# An antibody Fv against a Flavobacteriales antibiotic biosynthesis monooxygenase

The surface covered by this Fv, on the antibiotic biosynthesis monooxygenase from a Flavobacteriales bacterium, runs along a polar helix, across the glycine-rich loop that follows it, and out toward the N-terminus. The structures and binding effects described here all come from computation, and none has been measured.

Target sequence: MFAKTPKPPYFTVVFTSQRTRVEEGYTEMNDSLWNDAQKLGGFLGSESLRNEDGFGVTVLYFKDMETIQEWSKYQKHLRTKEMGKRKWYEGYRVRIGKVEREYGMG

Starting Fv: VH: DVQLKQSGSSLVQPSQSLSVTCTVSGFSLTRYFIHWVRQSPGKGLEWLGVIYSDDEKRYNAAFISRLSITKDNSKSQVFFKMNSLQARDTAIYYCARLERKIPGGYQSDYWGQGTSVTVSS VL: DIQVTQTPSSLSASLGGKVTITCKTSQDIINNLAWYQHKPGKGPRLLIHYATDLQPGIPSRFSGSGSGRDYSFSISNLEPEDIATYYCLQMYGAFTFGGGTKLEIK

In silico complex, binder last:
Amino acid sequence: MFAKTPKPPYFTVVFTSQRTRVEEGYTEMNDSLWNDAQKLGGFLGSESLRNEDGFGVTVLYFKDMETIQEWSKYQKHLRTKEMGKRKWYEGYRVRIGKVEREYGMG
Amino acid sequence: DVQLKQSGSSLVQPSQSLSVTCTVSGFSLTRYFIHWVRQSPGKGLEWLGVIYSDDEKRYNAAFISRLSITKDNSKSQVFFKMNSLQARDTAIYYCARLERKIPGGYQSDYWGQGTSVTVSS
Amino acid sequence: DIQVTQTPSSLSASLGGKVTITCKTSQDIINNLAWYQHKPGKGPRLLIHYATDLQPGIPSRFSGSGSGRDYSFSISNLEPEDIATYYCLQMYGAFTFGGGTKLEIK
């Protein structure tokens, strides 16, 4: 389902990753990140897909950089408290961008 | 099934404290937030505060000096305490699982049955 | 905390008519606004979330609109069961209810 973003500008965080085979604790970690995003009124939603080989993309939408910075504090705290991301990911990339324009169909 | 059950009704003397326990089932306090809301004849609905899944708290600025929300995740219990009650604090106090509604991230509200609190004048 | 001004504080309307209630906020809340119905002896009932999105089971004669700092809620084809007090709730930061609108049907 498409995220219902407001009119630009707004910001996106693109998380691309390669999963390991390890599933222990992953669902709990993922749910916690979603709940942390819900604390933030500037979180606008997300879209996510992962293939059967474990490569995936999650796109998160935020009102502004301040919201992204607040969300990243929760992410950092979770990592230092729970587990290192090396357990669940062979590798990942995070790219932060400003959305200046959007258009679509459907 | 998601349920929130609150401790029973109270009669409180002026200047004393209110304590309400909210016991939850069907979900974990490590994944969800619990809000507190009261309904009074004079002011209608008022949001009082929230305890987040990571124990971080946020309080309505008008109540922050006399409000304390804590929880015990292993017992599935949230504890609400408000000090220095006066007649204007007579209200029904609710715990609730309220989540910020975002596009595509849609969840239902769940409310406790309410705790009726009367502050004798 | 974000201030919310809800108007009017009370309404009287005829069966089959239409009413509109407004909420104005002290800052942009990015549609983080819900509308609640509250009847004596019952807990609050969520009608609309994210400013415009109707909850399952709520009749389509209830509607919400607006953005930024200005939000509206309407009930068309008023029925006797609509007698209640209605509240908006901003959910961007620390939550804030509007002052409420008591609806009576004459």
């Amino acid at each position: 389902m498409f995220a219902k973003t407001p009119k630009p500008p707004y910001f996106t965080v693109v998380f691309t990753s390669q999963r390991t085979r390890v599933e222990e604790g992953y669902t709990e970690m993922n749910d916690s990140l979603w709940n942390d995003a819900q604390k933030l009124g500037g979180f606008l939603g997300s879209e996510s897909l992962r293939n059967e080989d474990g490569f995936g993309v999650t796109v998160l939408y935020f009102k502004d950089m301040e919201t992204i910075q607040e969300w990243s504090k929760y992410q950092k705290h979770l990592r230092t408290k729970e587990m290192g991301k090396r357990k669940w990911y062979e590798g990942y990339r995070v790219r932060i961008g400003k959305v200046e324009r959007e258009y679509g169909m459907g | 099934d998601v349920q929130l059950k609150q401790s029973g009704s109270s009669l409180v003397q002026p200047s004393q404290s209110l304590s309400v326990t909210c016991t939850v089932s069907g979900f974990s306090l490590t994944r969800y937030f619990i809000h507190w809301v009261r309904q009074s004849p004079g002011k209608g609905l008022e949001w009082l505060g929230v305890i987040y899944s990571d124990d971080e708290k946020r309080y309505n600025a008008a109540f922050i000096s006399r409000l304390s929300i804590t929880k015990d995740n292993s017992k599935s219990q949230v504890f609400f305490k408000m000090n220095s009650l006066q007649a204007r604090d007579t209200a029904i106090y609710y715990c609730a699982r309220l989540e910020r509604k975002i596009p595509g991230g849609y969840q239902s509200d769940y409310w406790g049955q309410g705790t009726s609190v009367t502050v004798s004048s | 905390d974000i201030q919310v001004t809800q108007t009017p504080s009370s309404l009287s309307a005829s069966l089959g008519g239409k009413v509109t209630i407004t909420c104005k906020t002290s800052q942009d809340i990015i549609n983080n606004l819900a509308w609640y119905q509250h009847k004596p002896g019952k807990g609050p009932r969520l009608l609309i979330h994210y400013a415009t999105d109707l909850q399952p089971g709520i009749p389509s004669r209830f509607s919400g609109s607006g953005s930024g700092r200005d939000y509206s809620f309407s009930i068309s084809n008023l029925e006797p069961e609509d007698i209640a007090t209605y509240y908006c709730l901003q959910m961007y930061g620390a939550f804030t209810f509007g002052g409420g609108t008591k609806l009576e049907i004459k």

Numbering runs sequentially along each chain. Binder residues are marked heavy or light, and unmarked residues belong to the target.

At the outset, heavy CDR-H1 and CDR-H2 face the helix. Heavy R31 pairs with D31, while heavy F33, Y52, D54 and E56 gather around K39. Heavy CDR-H3 reaches Q38, G41, F43 and K4. Light N32 and light Y92 hydrogen-bond to the G41 backbone, light I30 rests against K63, and light D53 pairs with K4. Each candidate is compared with the parent sequence, the best design up to that point.

## The aromatic contacts at K39 and G41

The candidate heavy F33Y + heavy Y52K + light D53R gives a large loss in predicted affinity. In the parent sequence, both heavy-chain rings lie against K39, heavy F33 also touches N35, and light D53 forms a salt bridge with K4. The candidate cannot be placed on the target with confidence. Putting positive charges beside both lysines could be repulsive, but the combined result does not single out any replacement.

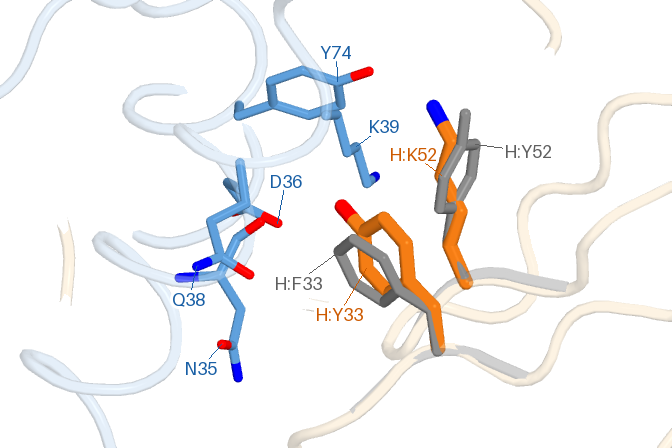
Heavy F33Y and heavy Y52K, laid onto the earlier pose near target N35, Q38 and K39, with old side chains gray, new ones orange and target residues blue. Throughout, dashed lines are the polar contacts of just the one model drawn; the text counts only contacts that most of the models share.

Heavy Y52S, placed alone in the parent sequence, shifts predicted binding sharply for the worse. The tyrosine's contact with K39 gives way to a complex with no reliable pose. An aromatic ring can shelter the hydrocarbon stem of a lysine, and neither serine nor the lysine tried earlier offers that flat surface, which may explain the loss.

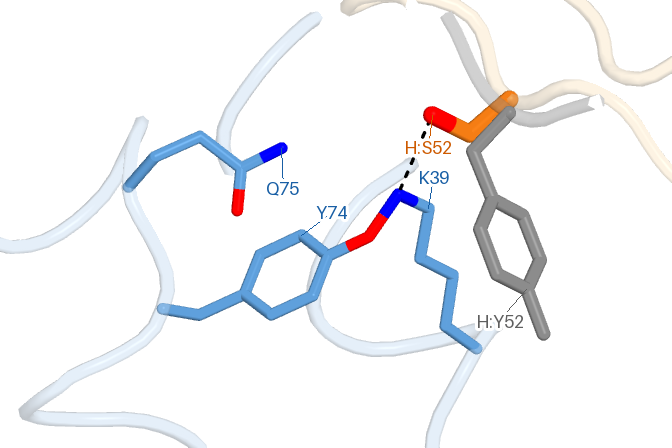
Heavy Y52S with target K39, Y74 and Q75.

Light Y92I likely disfavors complex formation. Isoleucine still touches G41, but the backbone-to-backbone hydrogen bond disappears and the pose moves. Heavy R100 loses its packing on G41 and heavy I102 leaves F43. Heavy P103 trades K4 for W34, while light Y50 picks up K4. A branched side chain may sit less well than a flat ring against this glycine loop. The starting design remains the parent sequence.

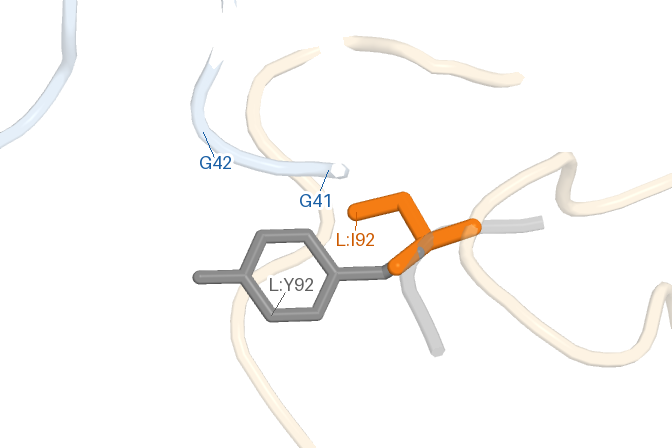
Light Y92I beside target G41 and G42.

## The base of CDR-H3 and the target helix

Heavy E99L brings a gain in predicted affinity. The glutamate only grazes Q38, and the leucine has no lasting contact with the target, but the pose changes around it. Heavy R100 leaves the Q38 backbone and G41 to hydrogen-bond with N35. The heavy K101 backbone bonds to Q38, heavy P103 meets W34, and heavy I102 leaves F43. The benefit therefore seems indirect, perhaps arising from how the loop sits. This candidate becomes the parent sequence.

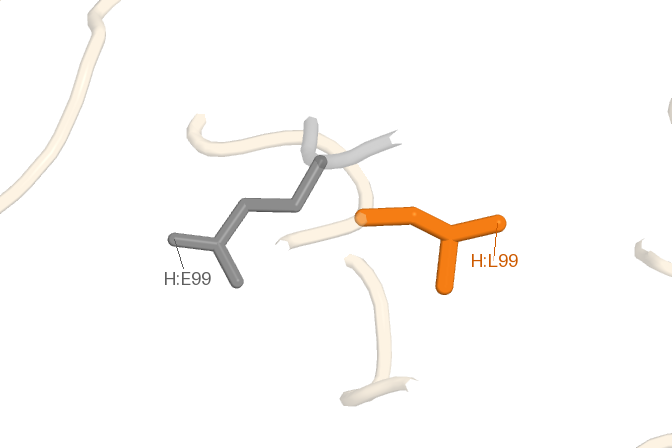
Heavy E99L, with the old binder laid onto the new pose and no target residue close enough to be drawn.

Introducing heavy E56R makes modelled binding much less favorable. The glutamate forms a salt bridge with K39, whereas the arginine candidate has no dependable pose. The simplest reading is that K39 needs its acidic partner and repels a positive one.

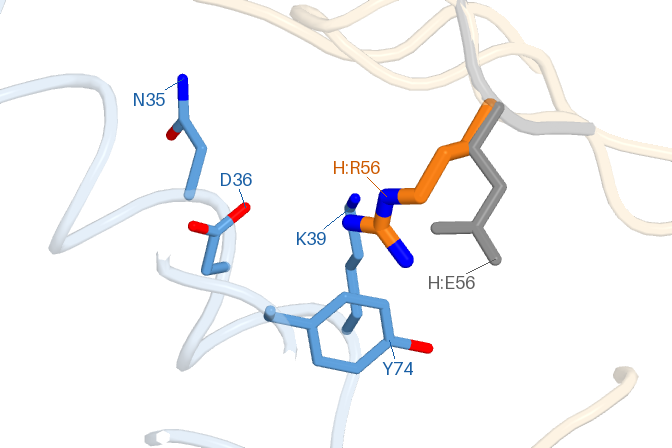
Heavy E56R, laid onto the earlier pose, with target N35, D36, K39 and Y74.

Heavy F33Q likely leaves complex formation about the same. In the current pose the phenylalanine rests on N35 and Q38, while glutamine only brushes Q38. Little seems to depend on the ring's contact with these polar side chains. With no clear gain, the parent sequence keeps heavy F33.

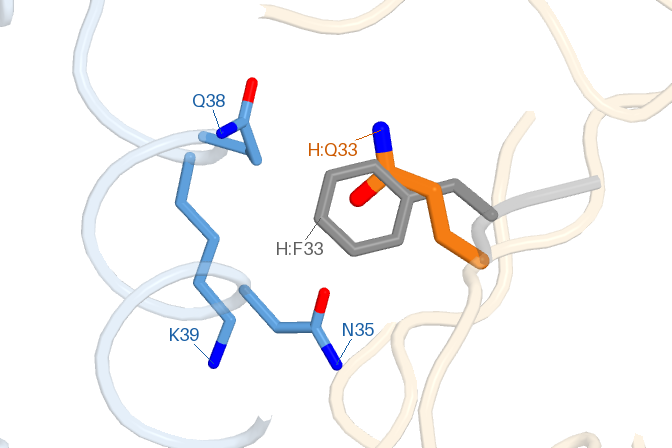
Heavy F33Q with target N35, Q38 and K39.

## The glycine loop and the neighboring helix face

For heavy P103R + light I30V + light N32K, predicted affinity rises. Heavy R103 lies against W34, as the proline did. Light V30 keeps the contacts with L44 and K63 but gives up P6. Where light N32 bonded to the G41 backbone, the lysine bonds to the backbones of L40, G41 and F43 and also rests on G41. Light D28 and light Y92 gain contact with K63, while heavy R31 loses packing on D31 and heavy K101 loses its bond to Q38.

Backbone carbonyls just past the end of a helix are natural partners for a lysine's ammonium group. That makes light N32K a plausible contributor, although it is not tested alone. All three replacements join heavy E99L in the parent sequence.

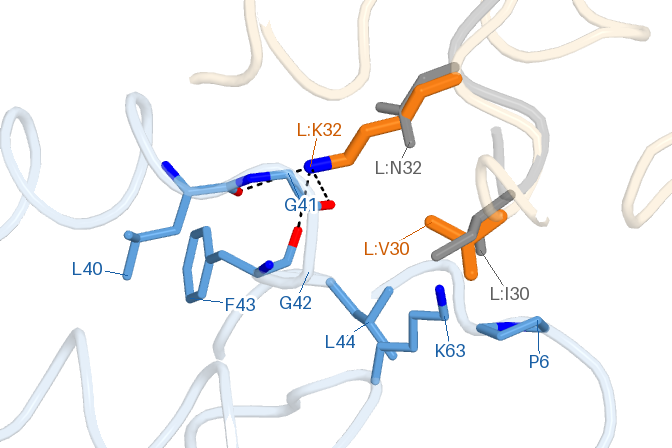
Light I30V and light N32K with target L40, G41, F43, L44 and K63.

Heavy F33Y in this parent sequence shifts predicted binding unfavorably. Packing on N35 and Q38 is exchanged for a hydrogen bond to the N35 backbone. Since glutamine was tolerated, lost packing is an unlikely explanation by itself. The added hydroxyl may crowd the helix, or cost more to strip of water than its bond returns.

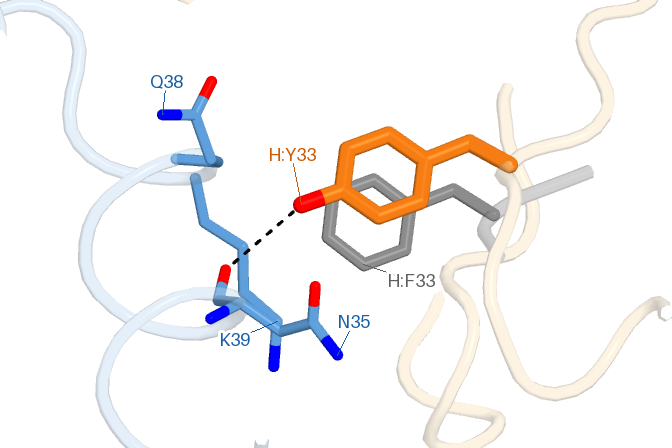
Heavy F33Y with target N35, Q38 and K39.

Heavy S53A + heavy L99E + heavy K101V is expected to leave complex formation essentially unaffected. Alanine touches N35 where serine hydrogen-bonded to it, and the restored glutamate again grazes Q38. Valine gives up the lysine's bond to the L44 backbone, but nestles against W34, F43 and L44 and bonds to Q38 through its own backbone. Heavy R31 regains packing on D31 and heavy R100 bonds to the K39 backbone, while light D28 loses its bond to K63 and light K32 its bond to L40.

These exchanges may cancel. The result also suggests that the value of heavy L99 depends on its surroundings. The parent sequence is unchanged.

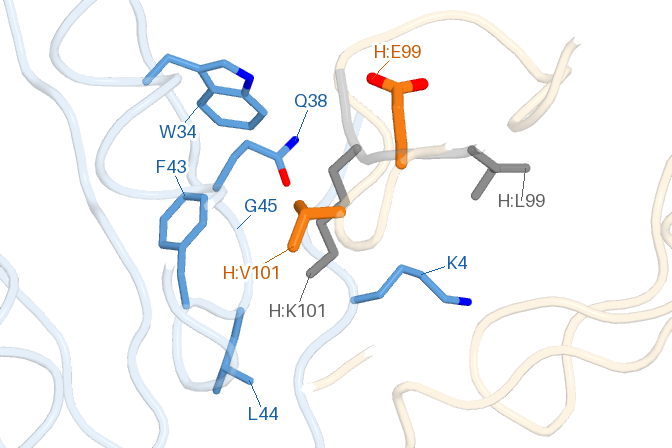
Heavy K101V and heavy L99E, shown with target W34, Q38, F43 and L44.

## The tip of CDR-H3 and the target N-terminus

Heavy T30Y + heavy R103I + light Y50K gives a loss in predicted affinity. The threonine's faint contact with N35 is not taken up by tyrosine, and isoleucine does not keep the arginine's contact with W34. Light K50 still touches K4 but lacks the tyrosine's hydrogen bond to its backbone. The bonds from heavy K101 to L44 and light D28 to K63 also go. Losing W34 and setting a lysine beside K4 are both possible costs, and this candidate cannot separate them.

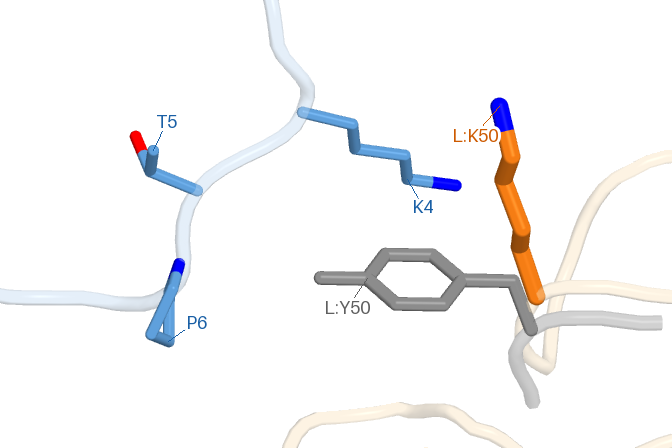
Light Y50K beside target K4, T5 and P6.

Adding heavy G105L to the parent sequence weakens computed binding. The glycine only skims M1, and leucine finds no stable partner. Nearby, heavy K101 loses the L44 backbone and heavy R103 loses W34. Glycine can adopt backbone angles that leucine cannot, so it may be needed to shape the loop for those contacts.

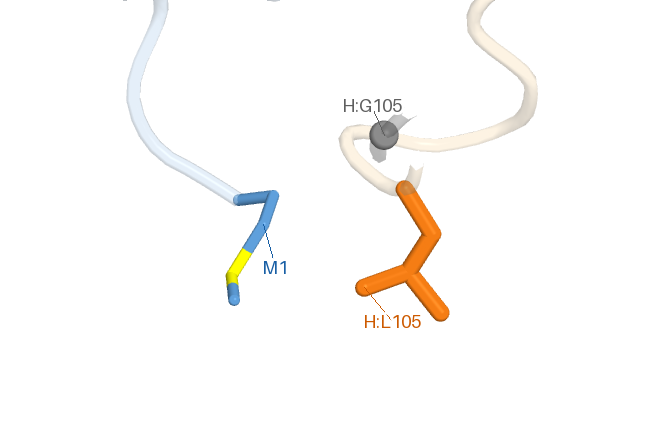
Heavy G105L near target M1.

## CDR-H2 along the helix

Heavy S53K likely disfavors complex formation by a wide margin. Serine's hydrogen bond to N35 is replaced by a bond to S32 and packing on S32 and N35, and the heavy K101 backbone regains Q38. These contacts do not explain so large a loss. Alanine was tolerated here in combination, which suggests that the position suits a small side chain.

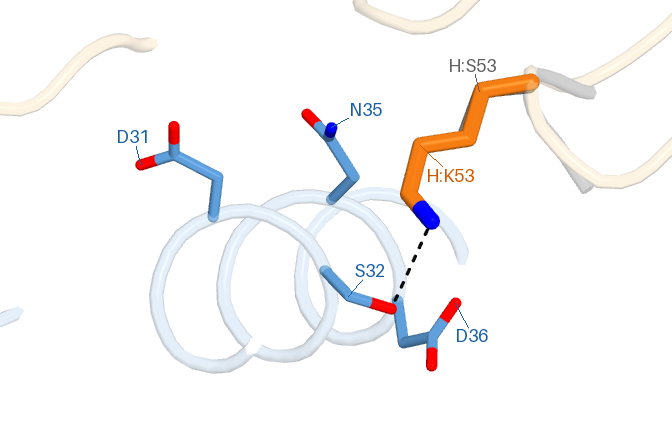
Heavy S53K with target D31, S32, N35 and D36.

With heavy E56S + heavy G104P + light Y50K, predicted affinity falls steeply. The salt bridge to K39 becomes a hydrogen bond from an uncharged serine. Proline loses the glycine's slight contact with M1, and light K50, unlike the tyrosine, does not hold K4. Heavy I102 gains Q38, but heavy K101 loses L44 and heavy R103 loses W34. The result fits a need for an acid at heavy 56, though a stiffened CDR-H3 or the lost light-chain tyrosine could contribute too.

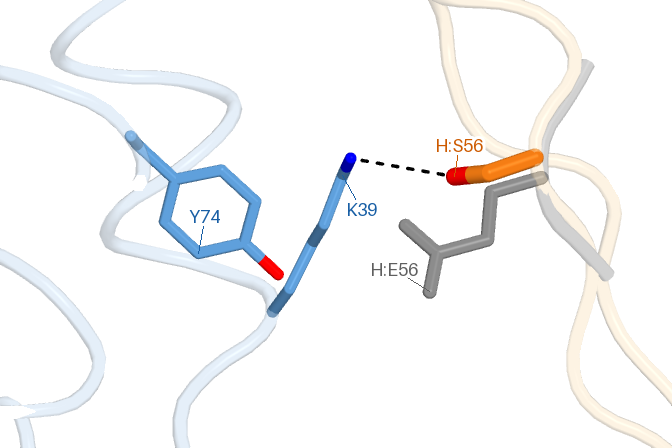
Heavy E56S with target K39 and Y74.

## CDR-H3 and CDR-L3 around the glycine loop

Heavy K101V on its own leaves predicted binding roughly where it was. The lysine's hydrogen bond to the L44 backbone is exchanged for a bond from the valine's backbone to Q38. The packing on W34, F43 and L44 seen in the earlier combination does not recur. Both results suggest that this lysine is dispensable, but without a gain it stays in the parent sequence.

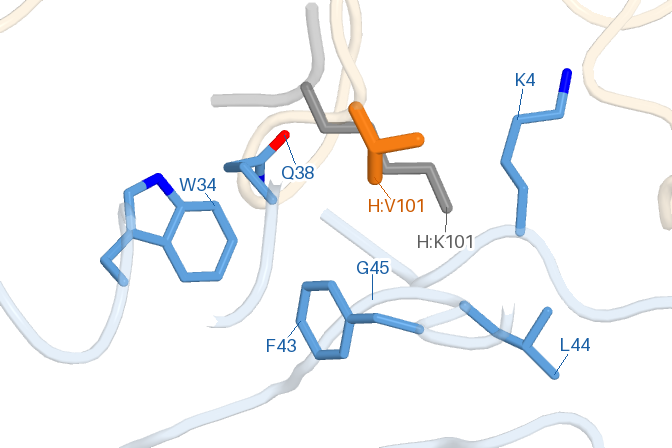
Heavy K101V with target W34, Q38, F43 and L44.

Light Y92Q is predicted to strongly disfavor complex formation. The tyrosine spans G41, G42 and K63, whereas glutamine reaches only G41. The heavy K101 backbone bonds to Q38 again, evidently without making up the difference. Since isoleucine also fared worse, the broad aromatic face seems to be what suits this flat patch.

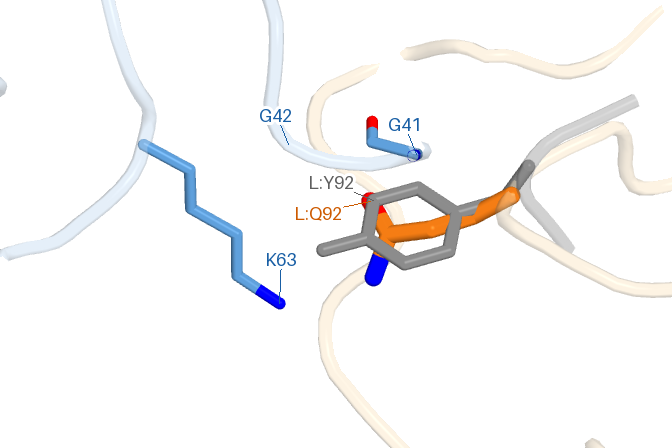
Light Y92Q with target G41, G42 and K63.

## What this target wants from a binder

The best design overall carries heavy E99L + heavy P103R + light I30V + light N32K. Its predicted binding is far better than that of the starting Fv, and its modelled interface is moderately confident.

Final Fv: VH: DVQLKQSGSSLVQPSQSLSVTCTVSGFSLTRYFIHWVRQSPGKGLEWLGVIYSDDEKRYNAAFISRLSITKDNSKSQVFFKMNSLQARDTAIYYCARLLRKIRGGYQSDYWGQGTSVTVSS VL: DIQVTQTPSSLSASLGGKVTITCKTSQDIVNKLAWYQHKPGKGPRLLIHYATDLQPGIPSRFSGSGSGRDYSFSISNLEPEDIATYYCLQMYGAFTFGGGTKLEIK

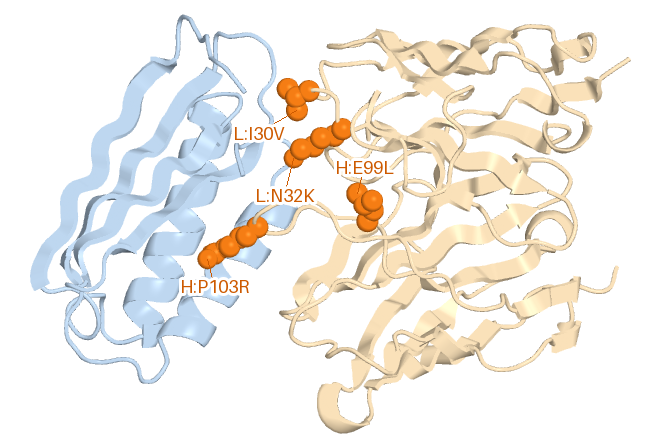
The final complex, with the target pale blue, the binder pale orange and the side chains that differ from the start as orange spheres.

The predictions favor an aromatic ring at heavy 52 and an acid at heavy 56 around K39, together with tyrosine at light 92 across G41, G42 and K63. These positions give the clearest evidence from single replacements. Lysine at light 32, reaching the backbone of the L40 to F43 loop, is favored as part of a combination with light V30 and heavy R103. The best model also retains light Y50 and light D53 at K4 and heavy R31 at D31, although none is tested alone.

In CDR-H3, the predictions favor glycine at heavy 105 and a loop that reaches W34. Leucine at heavy 99 appears to help indirectly and depending on context, while heavy 101 accepts lysine or valine. Along the helix, heavy 53 seems best kept small, and heavy 33 accepts phenylalanine or glutamine.

The changes to avoid are positive side chains in CDR-H2 at heavy 53 or 56, tyrosine at heavy 33, bulk at heavy 105, and removal of the ring at heavy 52 or light 92. A new hydrogen bond is not enough on this surface, since both heavy F33Y and heavy S53K make one and still lower predicted affinity.